The target is AP-3 complex subunit mu-1, possibly just one domain of it: MIHSLFIINPSGDVFMEKHWKSVIHRSVCDYFFDAQRKAASPDDIQPIIATPHHYLISIFRCNMFFVAVTTTEGK

The starting antibody Fv, with heavy (HC) and light (LC) chains each numbered sequentially: VH: EVQLVQSGAEVKKPGESLKISCQAFGYIFYKDYIEWIRQMPGQGLEWIGLIFPQDSGTNYNENFKGQATLSADKSSSTAYLQWSSLKASDTAMYFCARSSGFSPSSHALDYWGQGTMVTVSS VL: DVVMTQTPLSLPVTPGEPASISCTSGQSLEISNGDSYLHWYLQKPGQSPKLLIYKASYRDSGVPDRFSGSGSGTDFTLKISRVEAEDVGVYFCSQNLDEPPTFGQGTKLEIK

All structures here, and all verdicts on whether binding rises, falls or holds steady, come from computation rather than measurement.

## HC Gly101Pro

HC Gly101, in CDR-H3, only grazes target Arg26. How does proline compare with the starting design, the initial baseline?

Result: The variant is far inferior by the score, and no reliable binding pose emerges. Proline restricts the backbone and may forbid a loop shape that glycine allows.

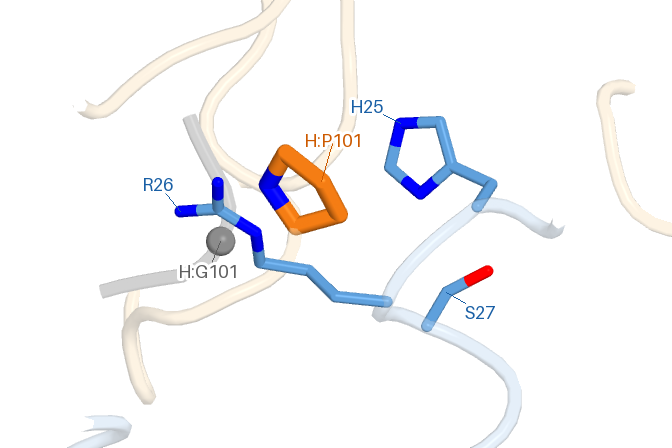
HC Gly101Pro laid onto the baseline pose near target His25, Arg26 and Ser27, with the old side chain gray, the new orange and the target blue. Only one of the repeated predictions is pictured each time, with dashes for its possible hydrogen bonds; the text goes by what most predictions agree on, which may be fewer bonds.

## LC Glu99Gly

LC Glu99, in CDR-L3, brushes target Val23. What does removing its side chain do?

Result: The score is about level, and the baseline stays. Glycine makes no lasting target contact and a few other contacts shift, suggesting that the glutamate contributes little.

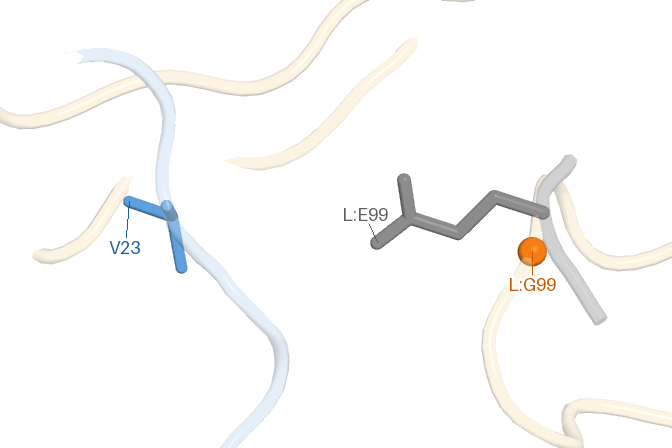
LC Glu99Gly beside target Val23.

## HC Gly101Trp

What if HC Gly101, with its marginal contact to target Arg26, becomes tryptophan?

Result: A weaker binder is expected, although tryptophan does pack against target Arg26. As with proline, losing glycine's small size or flexibility may be the cost.

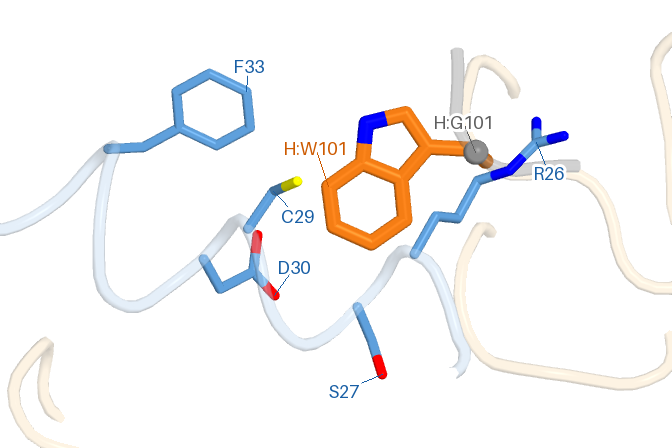
HC Gly101Trp with target Arg26, Ser27, Asp30 and Phe33.

## HC Tyr33Ser

HC Tyr33, in CDR-H1, packs against target Glu17, Val23, His25 and Arg26, and hydrogen-bonds to Glu17 and the Arg26 backbone. Can serine stand in?

Result: Binding is much less likely, by the model, which finds no convincing pose. Serine keeps a hydroxyl but probably lacks the reach and surface to replace those contacts.

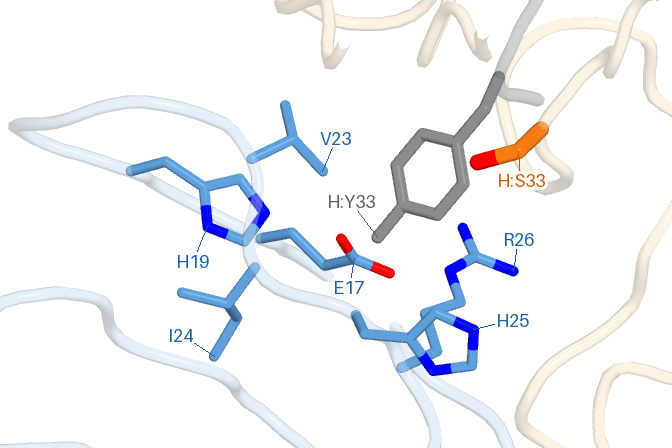
HC Tyr33Ser among target Glu17, Val23, His25 and Arg26.

## LC Ser32Tyr

LC Ser32, in CDR-L1, lies against target Tyr31 and hydrogen-bonds to target Asp34. How does tyrosine fare?

Result: The substitution is expected to hurt. Tyrosine packs against target Asp30, Tyr31 and Asp34 and hydrogen-bonds to the Asp30 backbone, but the bond to Asp34 disappears. Serine's short polar contact seems worth more than the added surface.

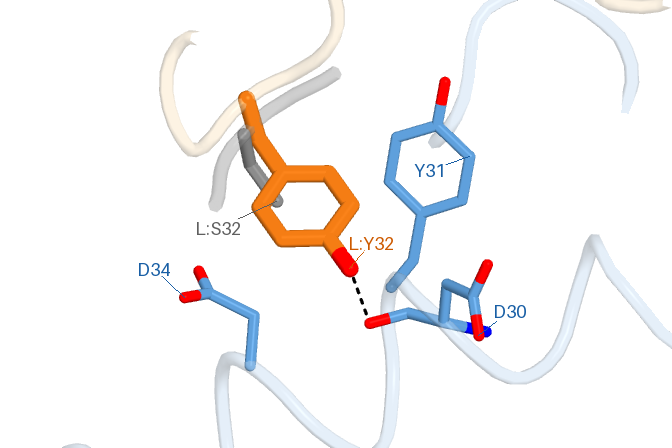
LC Ser32Tyr with target Asp30, Tyr31 and Asp34.

## HC Tyr33His

Histidine offers both a ring and hydrogen bonding. Can it replace HC Tyr33 between target Glu17 and Arg26?

Result: The variant is expected to be a far weaker binder and has no dependable pose. The shorter side chain probably cannot put a polar atom where tyrosine does.

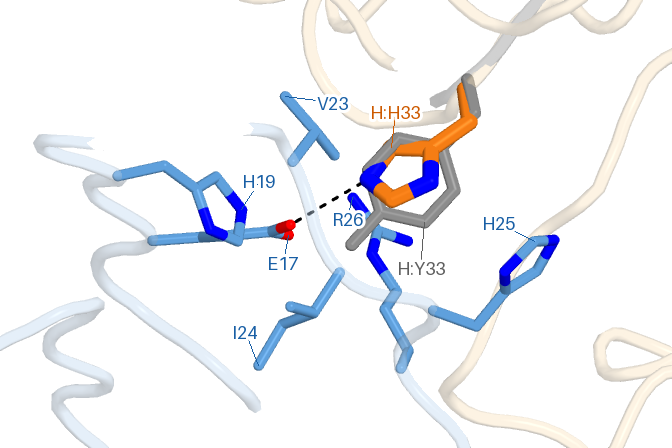
HC Tyr33His among target Glu17, Val23, His25 and Arg26.

## HC Gly57Tyr

HC Gly57, in CDR-H2, makes only glancing contact with target Val23. What does tyrosine do here?

Result: By the score it is far inferior, and the model cannot place the antibody with confidence. A long, rigid aromatic side chain may fit poorly against this target loop.

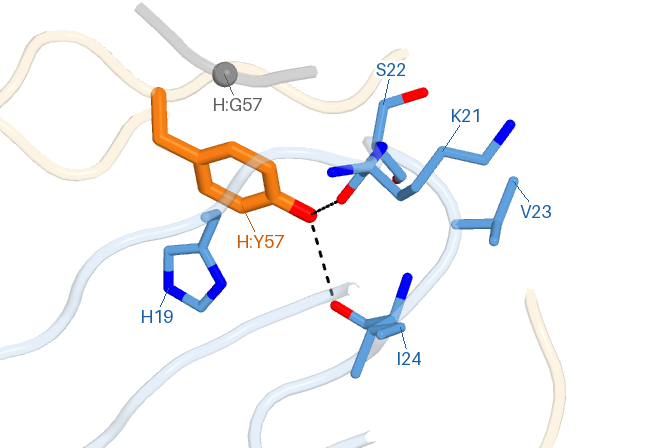
HC Gly57Tyr near target His19, Lys21, Ser22 and Val23.

## LC Ser32Lys

LC Ser32 touches target Tyr31 and hydrogen-bonds to the acidic target Asp34. What follows from a positively charged lysine?

Result: The model rates binding as less likely. Lysine holds no stable target contact, and HC Asn59 loses its packing against target Ser22. Both replacements give up serine's bond to Asp34, which suggests that geometry matters more than opposite charge.

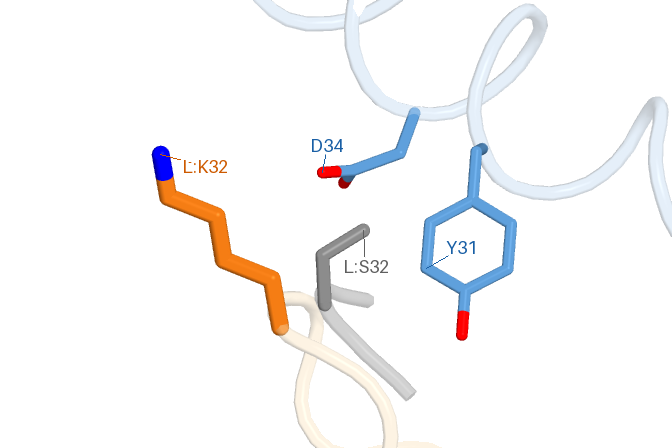
LC Ser32Lys with target Tyr31 and Asp34.

## HC Tyr33Arg

HC Tyr33 contacts both the negative Glu17 and the positive Arg26 of the target. How does arginine compare?

Result: It is expected to hurt badly, and no trustworthy pose is found. Although arginine could pair with Glu17, it probably cannot reproduce tyrosine's fit and may be repelled by Arg26.

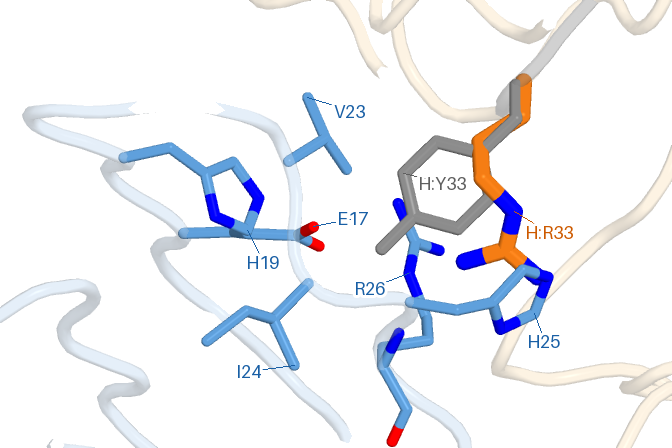
HC Tyr33Arg laid onto the baseline pose among target Glu17, Val23, His25 and Arg26.

## HC Asp55Gln

HC Asp55, in CDR-H2, hydrogen-bonds to the backbone of target His19. What happens with a longer, neutral glutamine?

Result: The variant is expected to be a stronger binder and becomes the baseline. Glutamine keeps the backbone bond and adds packing against target Lys18, while HC Asn59 loses its packing against target Ser22. Extra reach may explain the gain, as may removing a negative charge near target Glu17.

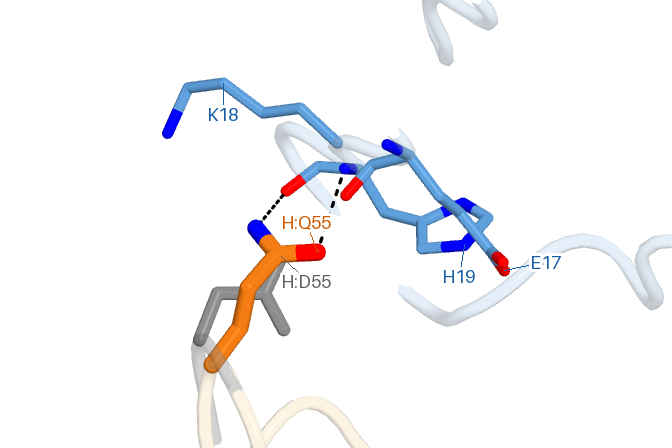
HC Asp55Gln with target Glu17, Lys18 and His19.

## HC Tyr33Phe

HC Tyr33 packs against four target residues and hydrogen-bonds to two, Glu17 and Arg26. On the new baseline, what does deleting just its hydroxyl do?

Result: This variant is far less likely to bind, by the model, and lacks a credible pose. Together with the serine, histidine and arginine outcomes, this suggests that the site needs both the ring and a precisely placed hydroxyl.

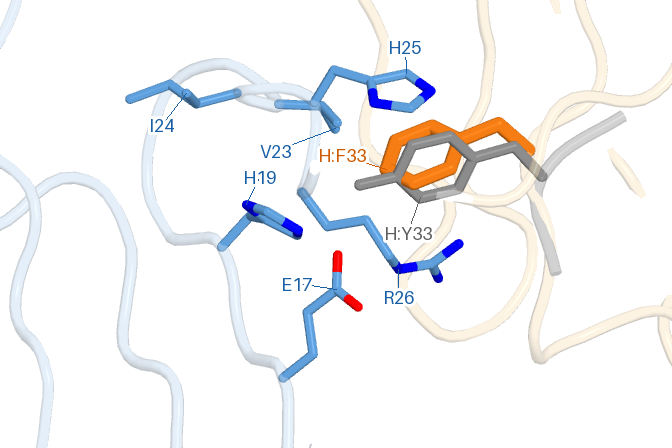
HC Tyr33Phe among target Glu17, Val23, His25 and Arg26.

## HC Leu50Asp

HC Leu50, in CDR-H2, rests against target Val23. How does the similarly sized aspartate perform?

Result: A much weaker binder is expected, with no well-defined pose. The substitution probably trades a hydrophobic contact for a charge that is costly to bury beside valine.

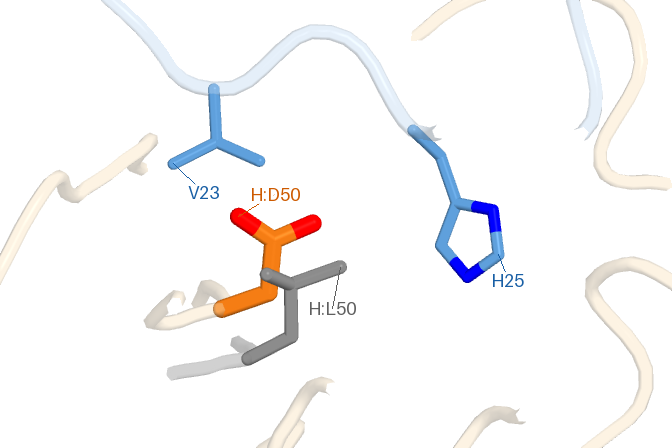
HC Leu50Asp with target Val23 and His25.

## HC Phe52Lys

In the baseline, HC Phe52 of CDR-H2 packs against target Glu17 and His19. Does lysine suit this spot?

Result: Lysine proves far inferior by the score, leaving the pose uncertain. A possible salt bridge to Glu17 apparently cannot replace the ring's flat packing surface.

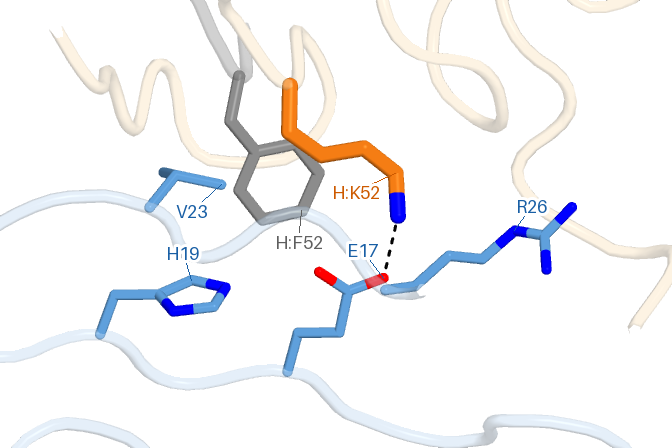
HC Phe52Lys with target Glu17, His19, Val23 and Arg26.

## HC Gly57Leu

HC Gly57 still has only fleeting contact with target Val23. What is the effect of leucine?

Result: The substitution is expected to help and is carried forward alongside HC Gln55. Leucine packs against target His19, Lys21, Ser22 and Val23. Elsewhere, HC Asn59 gains packing against target Val23 and HC Ser103 against target Phe33. Two hydrogen bonds go: the backbone link from HC Thr58 to target Val23, and that from LC Asp98 to target His53.

Leucine probably fills space that the longer, stiffer tyrosine cannot fit, although tyrosine was tested on the earlier baseline.

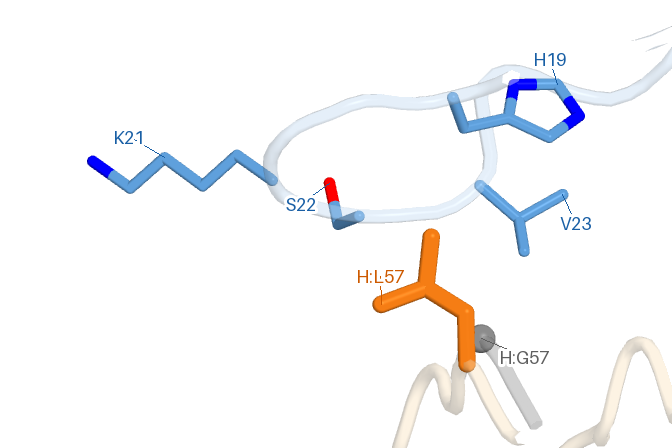
HC Gly57Leu with target His19, Lys21, Ser22 and Val23.

## LC Asp35Val

LC Asp35, in CDR-L1, has no persistent contact with the target. Does changing it to valine matter?

Result: The variant is inferior by the score. Valine makes no lasting contact either, and HC Ser103 loses its packing against target Phe33. The contacts offer little explanation, though an indirect effect on loop shape is possible.

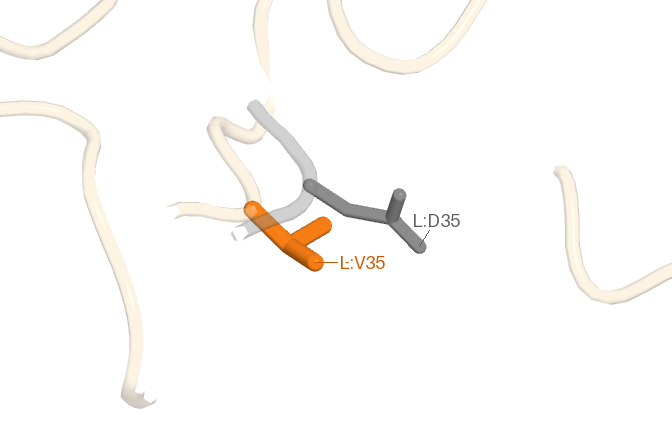
LC Asp35Val, with no target residue close enough to draw.

## HC Asp32Tyr

HC Asp32, in CDR-H1, forms a salt bridge with target Arg26. What happens when tyrosine takes its place?

Result: Binding is expected to be about as strong, and the baseline is retained. Tyrosine only skims Arg26. The hydrogen bond from HC Ser99 to target His25 also goes, as does the packing of HC Ser103 against target Phe33. The contacts do not explain why these losses cost so little, but the salt bridge appears dispensable.

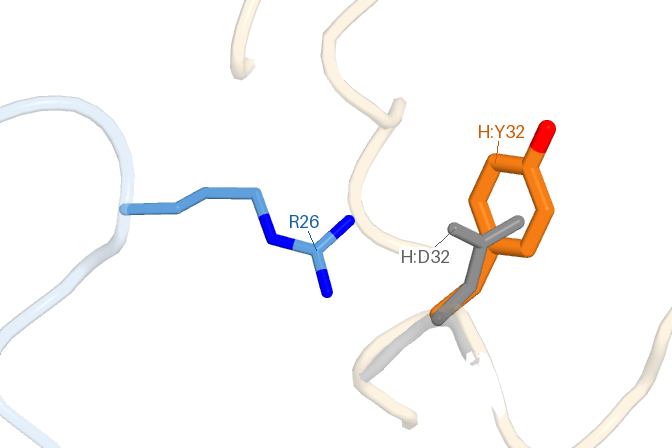
HC Asp32Tyr beside target Arg26.

## HC Glu35Val

HC Glu35, in CDR-H1, is only lightly in contact with target His25. How does valine compare?

Result: The model makes binding far less likely. Valine holds no target contact, HC Leu57 and HC Asn59 lose their packing against target Val23, and Asn59 loses its hydrogen bond to that residue's backbone. The HC Thr58 backbone bond to Val23 returns, and HC His107 and LC Tyr37 gain packing against target Asp30, without making up the difference. The glutamate may support the binding site's shape or provide a favorable charge near His25.

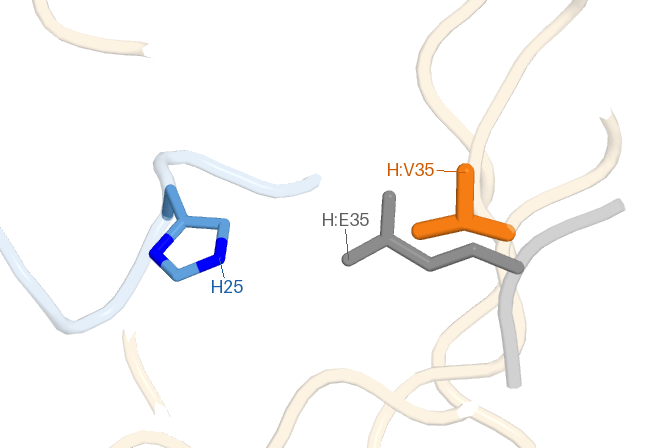
HC Glu35Val beside target His25.

## What the target wants

The best design carries HC Asp55Gln + HC Gly57Leu. It is far superior to the start by the score, and its predicted interface is moderately confident.

Its sequence is: VH: EVQLVQSGAEVKKPGESLKISCQAFGYIFYKDYIEWIRQMPGQGLEWIGLIFPQQSLTNYNENFKGQATLSADKSSSTAYLQWSSLKASDTAMYFCARSSGFSPSSHALDYWGQGTMVTVSS VL: DVVMTQTPLSLPVTPGEPASISCTSGQSLEISNGDSYLHWYLQKPGQSPKLLIYKASYRDSGVPDRFSGSGSGTDFTLKISRVEAEDVGVYFCSQNLDEPPTFGQGTKLEIK

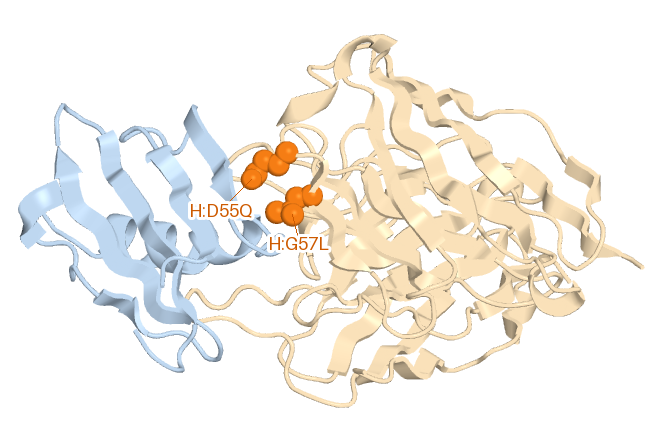
The final complex, with the target pale blue, the binder pale orange and side chains that differ from the start as orange spheres.

The predictions favor a close fit to the target's Glu17 to Arg26 stretch. This calls for tyrosine at HC 33, with both ring and hydroxyl, hydrophobic leucine at HC 50 and aromatic phenylalanine at HC 52. Neutral glutamine at HC 55 reaches target Lys18 and His19, while leucine at HC 57 covers the loop around target Val23.

Along the target helix, the predictions favor a small hydrogen-bonding serine at LC 32, facing Asp34. Target Asp30 forms hydrogen bonds with HC His107 and LC Tyr37 and a salt bridge with LC Lys55, although no variant tests those positions.

The predictions also favor keeping HC Gly101, HC Glu35 and LC Asp35 despite their scant target contact, whereas HC 32 and LC 99 each tolerate the one substitution tried. They argue against charge at HC 50 or 52, tyrosine at HC 57, long side chains at LC 32, and placing a positive residue at HC 33 merely because an acidic target residue lies nearby.